# An antibody Fv against Enhancer of rudimentary homolog

The target, Enhancer of rudimentary homolog from Tieghemiomyces parasiticus: MGNHTILLVQPKDSSTRTYYDFANVSLMCEAITAMYERRLKKLNPRSEHINYHIDDLRKFIDNFSDISALVFNAQTVSYLPHDREWIKNSIYNHLKRLAQK

The starting antibody Fv: VH: EVQLVESGGSVVQPGRALRLSCAASGITLGDFGMYWVRQAPGKGLEWLGVIYGGSGSIYYADSVKGRFTISRDNSKNTLYLQMNSLRIEDTAVYYCAKSPSGRRLNFGGMEVWGQGTTVTVSS VL: QSVLTQPRSVSGSPGQSVTISCTGTSSDGVRLDFVSWYQQHPGKAPKFMIYDVSKRASGVPDRFSGSKSGNTASLIISGLQAEDEADYYCSSVTISGKTVFGGGTQLTVL

Folding the sequences together gives this model.
């Protein structure tokens, strides 16, 4: 059982507010990465390879009007809030772990 | 076979402009991070900048920011380096290079290099 | 000053091992998680040798290896051969998307 994670996003104006839930932080990181990669595929539909720098993904996240996460902490029996900088770092560590396998 | 061929290097006077080209074959240039790197005579490698294939983002070294411009023409499979306000210290061999294949996130790396084109800035 | 510091030169005899170090500064946000290494013979373009700290590029002999400890990456060349005499550069990427090279190390094989 991982730490249940709720992703709160507002990509543009308030009408775009939504949330997603995940069994753990790693699944949230992969979902955000997948959002970005789908956008890249739309922009470059004939491209066989997706190539980007971590700073490009960080800028994608910065373009959300609002983004945050709530992560269950079993020690405090509560959800702890995390800001966009924590999300960026979590995604970097997630992608680093995948690349180093 | 992937090949990168630089061209456009010449002897120019300080203050002038020059455009270098890097023609790619065996790949679709727009899929990769494409780099410019230079090497002054007897000196080490100096990264100048990169354009990322997926995102299209461009990053420059501080030493050339504002003077050099990286661009590409995907229809011609060609990378460009526009160099303005050239200085004597810009004298170097200029290389283009390509990021590694098979990775979504570019963590760096210059897998394939061209042979270089020489720029000499002198009065 | 280079953000990545390498020794100016190292030397070894055929059959020996040498280590070339590459030390970053934390003040510039240089990440050593994905260091790459390049070999350059005189008059030639650099050759991609090691990436992601320890992965060998295609066609690179296993006597070349890479590692990292703390803020120092290392290129280890075992079983030195005459053709290993060259300049070696480390490279990494900052968190802002910029690439840096080390100053280069001249390897002499005696």

Residues are numbered sequentially along each chain, not by an antibody convention. Every structure and every effect on binding described here was computed, not measured.

The site combined a target loop, running through Asn51, Tyr52 and His53, with nearby helices. These offered acidic groups (Glu30, Glu37, Asp55 and Asp56) and a largely nonpolar surface (Ile54, Tyr92, Leu95 and Ala99) bordered by Lys96. The heavy chain met the loop and the acids, while CDR-H3 and light-chain CDR-L1 shared the nonpolar surface. Each mutant was compared with the parent sequence, meaning the best design up to that point.

## Heavy-chain Leu105→Val

Leu105 of CDR-H3 packed against the target's Tyr52, His53, Ile54 and Leu95. Shortening it to valine was predicted to strengthen binding, and the mutant became the parent sequence.

Valine kept the same partners, while heavy-chain Arg104 and Asn106 lost some contacts with the target loop. The contacts did not explain the gain, though a compact, β-branched side chain may have fitted more comfortably.

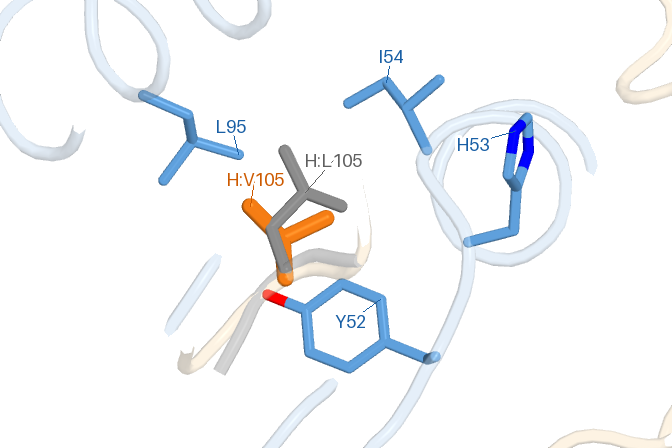
Heavy-chain Leu105→Val (old side chain gray, new orange) with target Tyr52, His53, Ile54 and Leu95 (blue). Throughout, dashed lines are the polar contacts of just the one model drawn; the text counts only contacts that most of the models share.

## Heavy-chain Ser57→Gly and light-chain Asp52→Thr

Ser57 of CDR-H2 hydrogen-bonded to target Asp56, and Asp52 of CDR-L2 only grazed target Ala99. Predicted affinity was lower for the double mutant, which was set aside.

No reliable pose emerged. Removing a hydroxyl from beside a carboxylate was a plausible cost, but the two edits could not be separated.

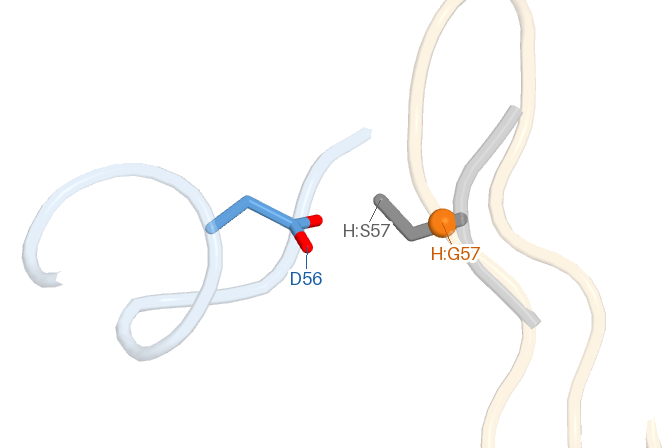
Heavy-chain Ser57→Gly near target Asp56, with the mutant overlaid on the earlier design's pose.

## Light-chain Phe34→Leu

The ring of Phe34, in CDR-L1, rested on the target's Lys96 and Ala99. Leucine here was predicted to diminish binding and was not kept.

The mutant could not be placed with confidence. A flat ring may have covered this helical surface better than a smaller, branched side chain could.

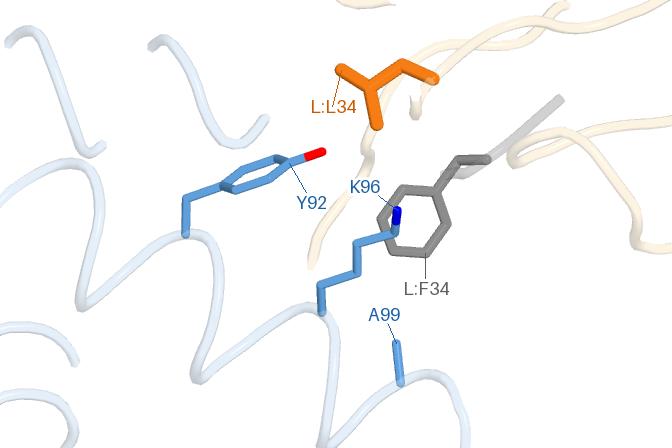
Light-chain Phe34→Leu with target Tyr92, Lys96 and Ala99.

## Heavy-chain Gly33→Arg

Gly33 of CDR-H1 made a backbone hydrogen bond to target Asn51. Arginine was predicted to weaken binding greatly, so glycine stayed.

The modelled pose was uncertain. With the backbone already so close to the target, there was probably no room for a long, charged side chain.

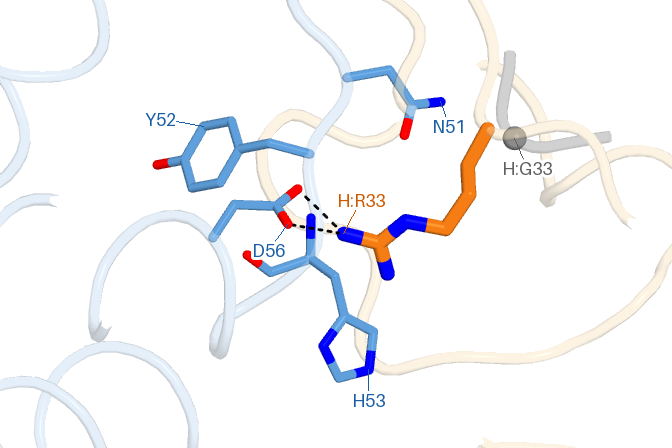
Heavy-chain Gly33→Arg with target Asn51, Tyr52, His53 and Asp56.

## Light-chain Asp33→Asn

Asp33 of CDR-L1 hydrogen-bonded to target Tyr92 and lay against target Lys96, forming a salt bridge. The asparagine mutant was inferior by the score and was dropped.

It yielded no dependable pose. Because asparagine preserves aspartate's size but removes its charge, the result suggested that pairing with the lysine mattered.

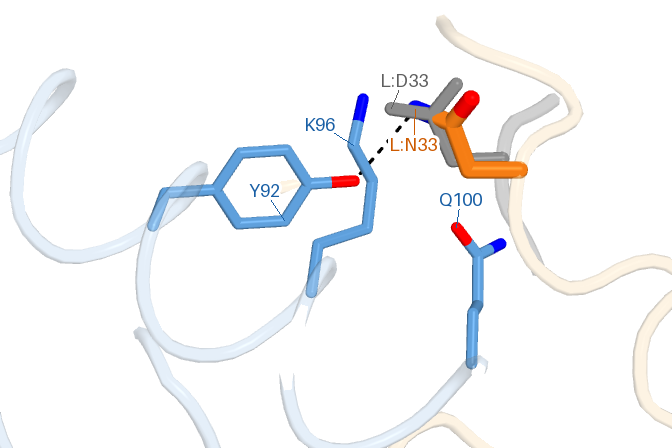
Light-chain Asp33→Asn with target Tyr92, Lys96 and Gln100.

## Heavy-chain Phe32→Tyr

Phe32 of CDR-H1 made only glancing contact with target Asn51. Adding a hydroxyl left predicted affinity about the same, and the parent sequence stood.

Tyrosine brushed the target's His49 and Asn51, and a few contacts appeared elsewhere. The ring seemed too peripheral for the change to count.

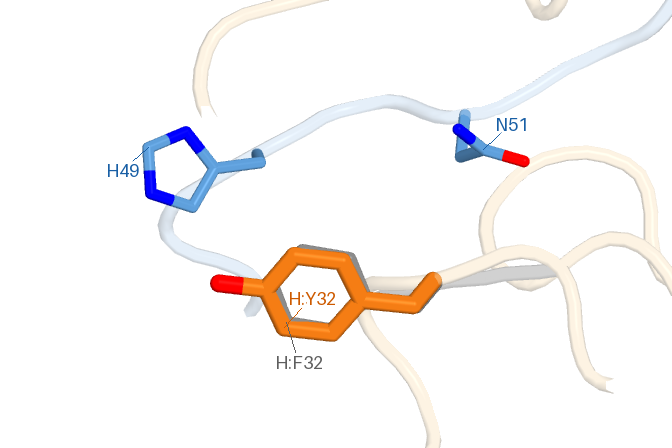
Heavy-chain Phe32→Tyr with target His49 and Asn51.

## Heavy-chain Ser99→Met

Ser99 of CDR-H3 hydrogen-bonded to target Asn51. Methionine scored about level with it and was not adopted.

The longer side chain packed on target His53 instead, while CDR-H2 gained some contacts and lost others. New packing may have offset the lost hydrogen bond.

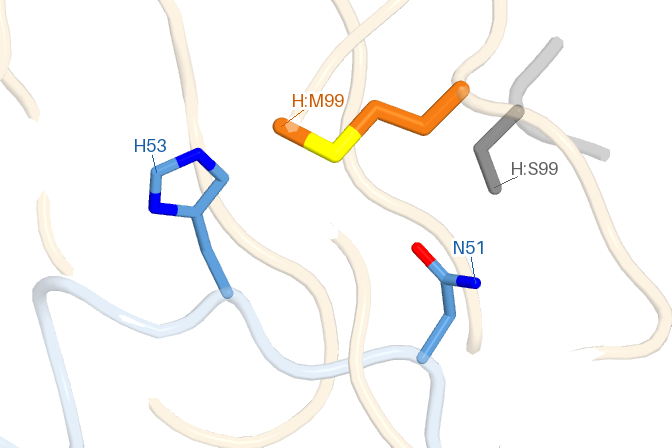
Heavy-chain Ser99→Met with target Asn51 and His53.

## Heavy-chain Asn106→Ser

Asn106 of CDR-H3 was hydrogen-bonded to target Tyr52, backbone to backbone. Serine made little difference to predicted binding, so the parent sequence was retained.

The backbone bond survived and another formed with target Ile54, while heavy-chain Phe107 left target Ala99. Such main-chain pairing probably did not require the asparagine side chain.

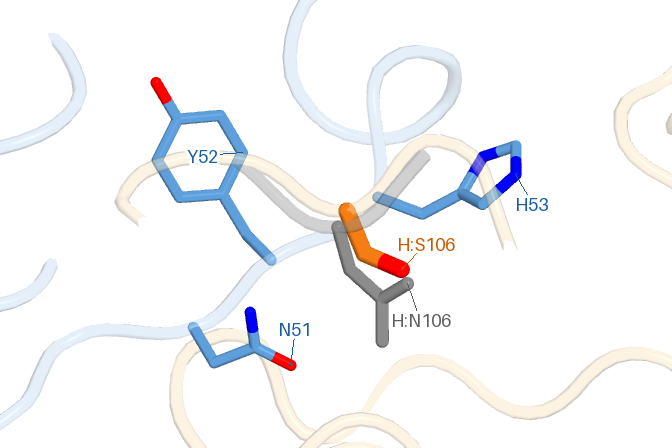
Heavy-chain Asn106→Ser with target Asn51, Tyr52 and His53.

## Heavy-chain Gly53→Pro

Gly53 of CDR-H2 lay just within reach of the target's Asn44 and Asn51. With proline, predicted affinity was essentially unchanged, and the edit went no further.

Proline packed on Asn51, and CDR-H3 gained backbone bonds, but heavy-chain Gly54 lost its bonds to both target asparagines. These changes appeared to cancel.

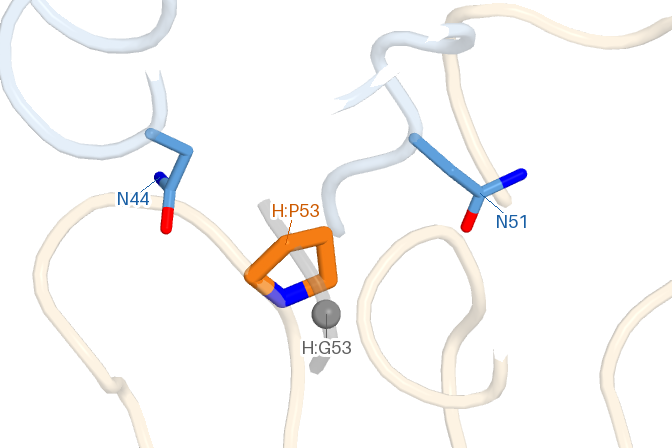
Heavy-chain Gly53→Pro with target Asn44 and Asn51.

## Light-chain Arg31→Ser

Arg31 of CDR-L1 lay against target Tyr92. The serine mutant was comparable by the score and did not replace the parent sequence.

Serine hydrogen-bonded to the same tyrosine. One kind of contact apparently substituted for another, with no need for a positive charge.

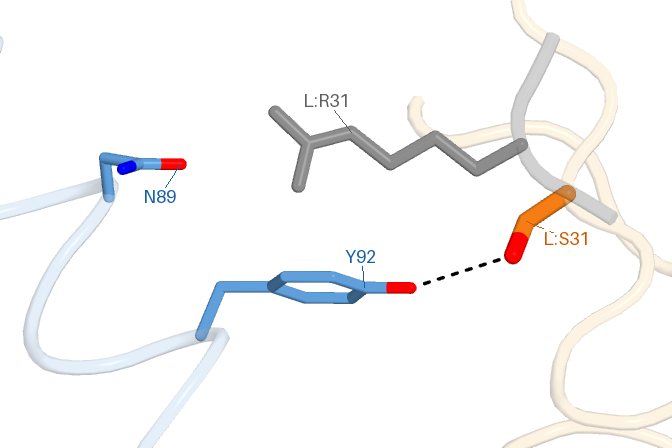
Light-chain Arg31→Ser with target Asn89 and Tyr92.

## Heavy-chain Gly53→Gln and light-chain Val93→Leu

Gly53 skimmed the target's Asn44 and Asn51, while Val93 of CDR-L3 packed on target His53. Together the edits were predicted to boost binding, and both entered the parent sequence.

Glutamine hydrogen-bonded to the target backbone at His49 and Asn51 and packed on Ile50 and Asn51, while leucine stayed against His53. Heavy-chain Tyr59 gained packing, although heavy-chain Gly54 and Ser55 lost hydrogen bonds. Fuller coverage of the target loop may have helped, but neither edit could be credited alone.

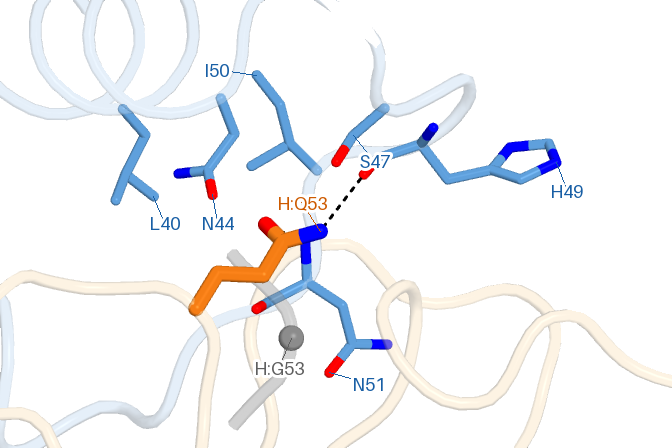
Heavy-chain Gly53→Gln with the target loop, including Asn44, His49, Ile50 and Asn51.

## Heavy-chain Arg104→Leu and light-chain Ile95→Pro

Arg104 of CDR-H3 formed a salt bridge with target Glu37 and a backbone bond with target Tyr52. Ile95 of CDR-L3 bonded through its backbone to target Arg58. Predicted affinity was much lower for this mutant, and it was discarded.

Leucine kept the backbone bond and packed on the target's Glu37, Ile50 and Tyr52, but could not pair with a charge. Proline, which lacks an amide hydrogen and restricts the backbone, lost the Arg58 bond and merely brushed target Asp55. Either loss could have been responsible.

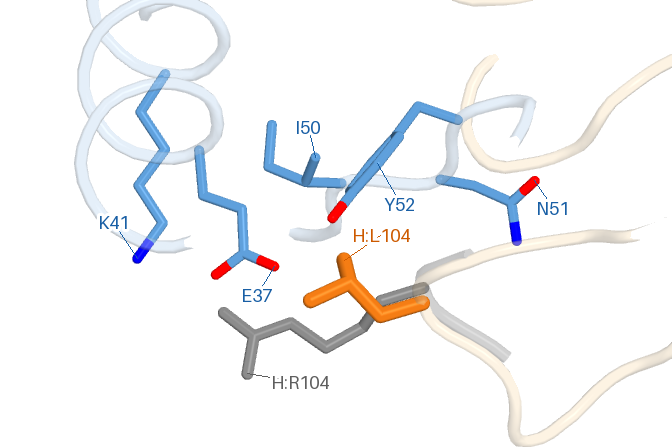
Heavy-chain Arg104→Leu with target Glu37, Lys41, Ile50, Asn51 and Tyr52.

## Heavy-chain Asp31→Ala

Asp31 of CDR-H1 packed on target His49, close to the like charge of target Glu48. Alanine was predicted to weaken binding and was rejected.

It made only faint contact with the target's Ser47, His49 and Asn51, although heavy-chain Gln53 gained a bond to Ser47. The lost packing seemed to outweigh any relief of repulsion.

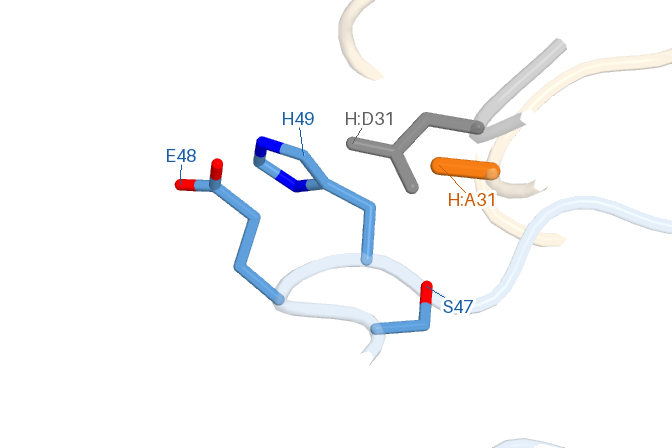
Heavy-chain Asp31→Ala with target Ser47, Glu48 and His49.

## Heavy-chain Asn106→Asp

By now Asn106 hydrogen-bonded to target Asn51 and paired with the target backbone at Tyr52 and Ile54. The aspartate mutant was superior by the score and became the parent sequence.

Both backbone pairings remained, but the Asn51 bond disappeared. Heavy-chain Gly54 and Ser55 regained bonds to the target's Asn44 and Asp56, respectively, while heavy-chain Gln53 lost its hold on the loop. Aspartate gained no target partner, so its benefit may have been indirect, through the seating of the antibody's loops.

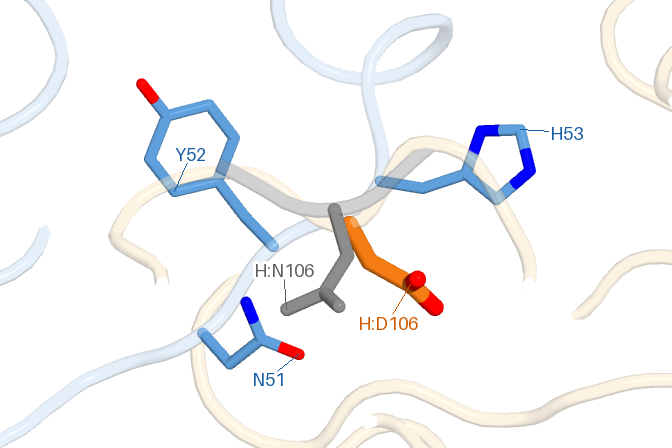
Heavy-chain Asn106→Asp with target Asn51, Tyr52 and His53.

## Light-chain Thr99→Ser

Thr99 of CDR-L3 had no persistent contact with the target. Serine left predicted binding much as it was and was not carried forward.

It too stayed clear of the target, though light-chain Leu93 gained packing on target His53. Removing a methyl group outside the interface presumably mattered little.

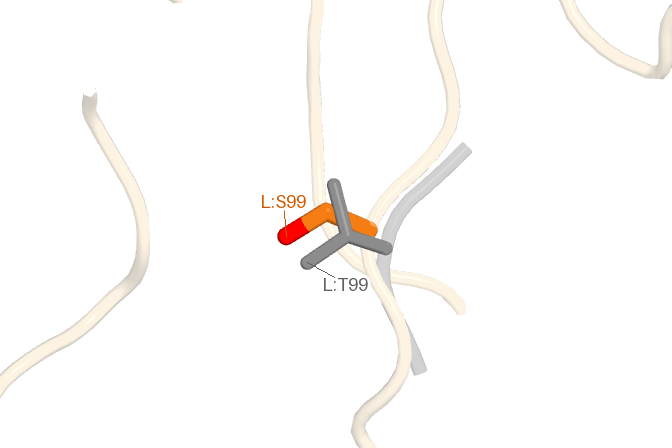
Light-chain Thr99→Ser, with no target residue near enough to be drawn.

## Light-chain Arg31→Tyr

Arg31 still packed on target Tyr92, with the like charge of target Arg58 nearby. Tyrosine was predicted to diminish binding, so arginine remained.

The new ring hardly reached Tyr92. Since serine had engaged that residue and been tolerated in an earlier parent sequence, the likely cost was the weakened contact rather than the missing charge.

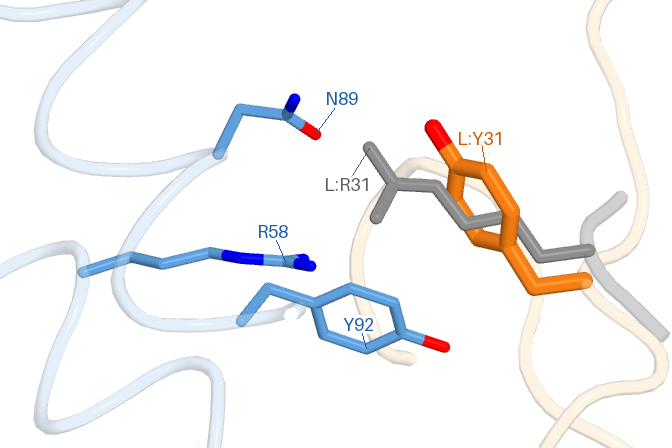
Light-chain Arg31→Tyr with target Arg58, Asn89 and Tyr92.

## Heavy-chain Tyr52→Val

Tyr52 of CDR-H2 packed against the target's own Tyr52 and His53. With valine, predicted affinity was far lower, and the edit was abandoned.

Valine reached only His53, and heavy-chain Tyr59 lost a bond to the backbone of target Asp56. Renewed loop contacts from heavy-chain Gln53 did not compensate. The large ring probably filled a space that valine left open.

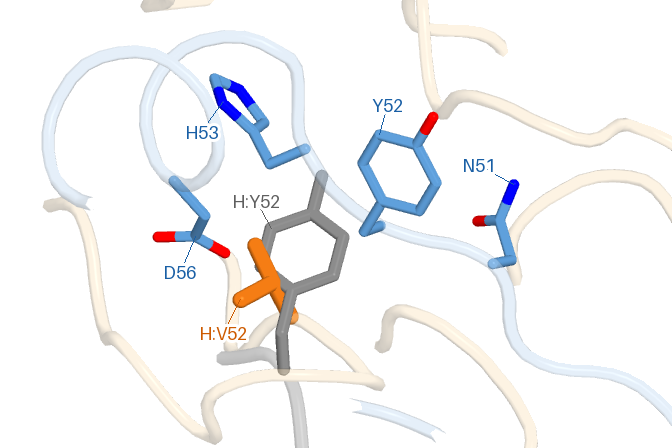
Heavy-chain Tyr52→Val with target Asn51, Tyr52, His53 and Asp56.

## Heavy-chain Arg104→Lys and light-chain Arg31→Tyr

In this parent sequence, Arg104 formed salt bridges with the target's Glu30 and Glu37, packed on Glu37 and Leu95, and made a backbone bond to Asn51. Light-chain Arg31 rested on target Tyr92. The mutant was inferior by the score and was not kept.

Lysine retained the Glu37 bridge and packed on target Ile50, but lost Glu30 and Leu95. Tyrosine again scarcely met Tyr92. Arginine's broad guanidinium group may span two acids better than lysine's amine, but the tyrosine edit was unfavorable by itself, so lysine's share remained unknown.

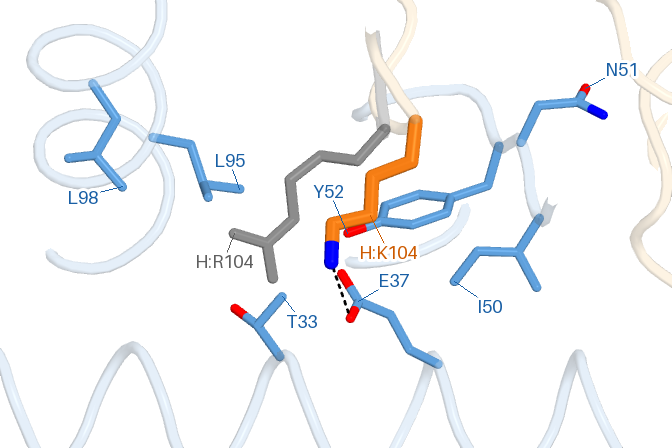
Heavy-chain Arg104→Lys with target residues including Glu37, Ile50, Tyr52 and Leu95.

## The final design

The best design overall carried heavy-chain Gly53→Gln, Leu105→Val and Asn106→Asp, with light-chain Val93→Leu. Its predicted affinity was far higher than that of the starting Fv, and its interface was modelled with moderate confidence.

The final sequence: VH: EVQLVESGGSVVQPGRALRLSCAASGITLGDFGMYWVRQAPGKGLEWLGVIYQGSGSIYYADSVKGRFTISRDNSKNTLYLQMNSLRIEDTAVYYCAKSPSGRRVDFGGMEVWGQGTTVTVSS VL: QSVLTQPRSVSGSPGQSVTISCTGTSSDGVRLDFVSWYQQHPGKAPKFMIYDVSKRASGVPDRFSGSKSGNTASLIISGLQAEDEADYYCSSLTISGKTVFGGGTQLTVL

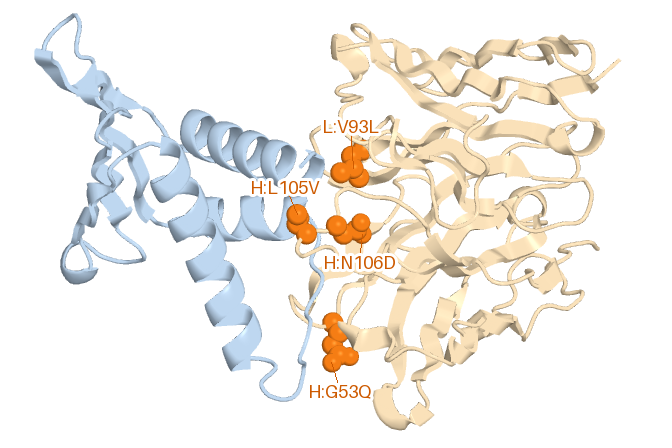
The final complex, with the target pale blue, the antibody pale orange and side chains that differ from the start as orange spheres.

## What the target wants from a binder

The predictions favored close contact with the target's Asn51 to Ile54 stretch. That meant an aromatic ring at heavy-chain 52, a compact hydrophobic residue at heavy-chain 105, and backbone pairing at heavy-chain 106, where aspartate did best. Glutamine at heavy-chain 53 and leucine at light-chain 93 were supported only as a pair.

Around this core, they favored light-chain Asp33 opposite target Lys96, the ring of light-chain Phe34 on the same helix, and a light-chain residue 31 able to engage target Tyr92. Heavy-chain Arg104 met the target's Glu30 and Glu37, and the hydroxyls of heavy-chain Ser55, Ser57 and Tyr59 met target Asp56, although none of these was tested alone.

The predictions weighed most heavily against a bulky replacement for heavy-chain Gly33, shrinking heavy-chain Tyr52, and the combined edit that removed the Arg104 charge and the backbone bond of light-chain Ile95. They also discouraged neutralizing light-chain Asp33 or trimming heavy-chain Asp31, even with a like charge near the latter.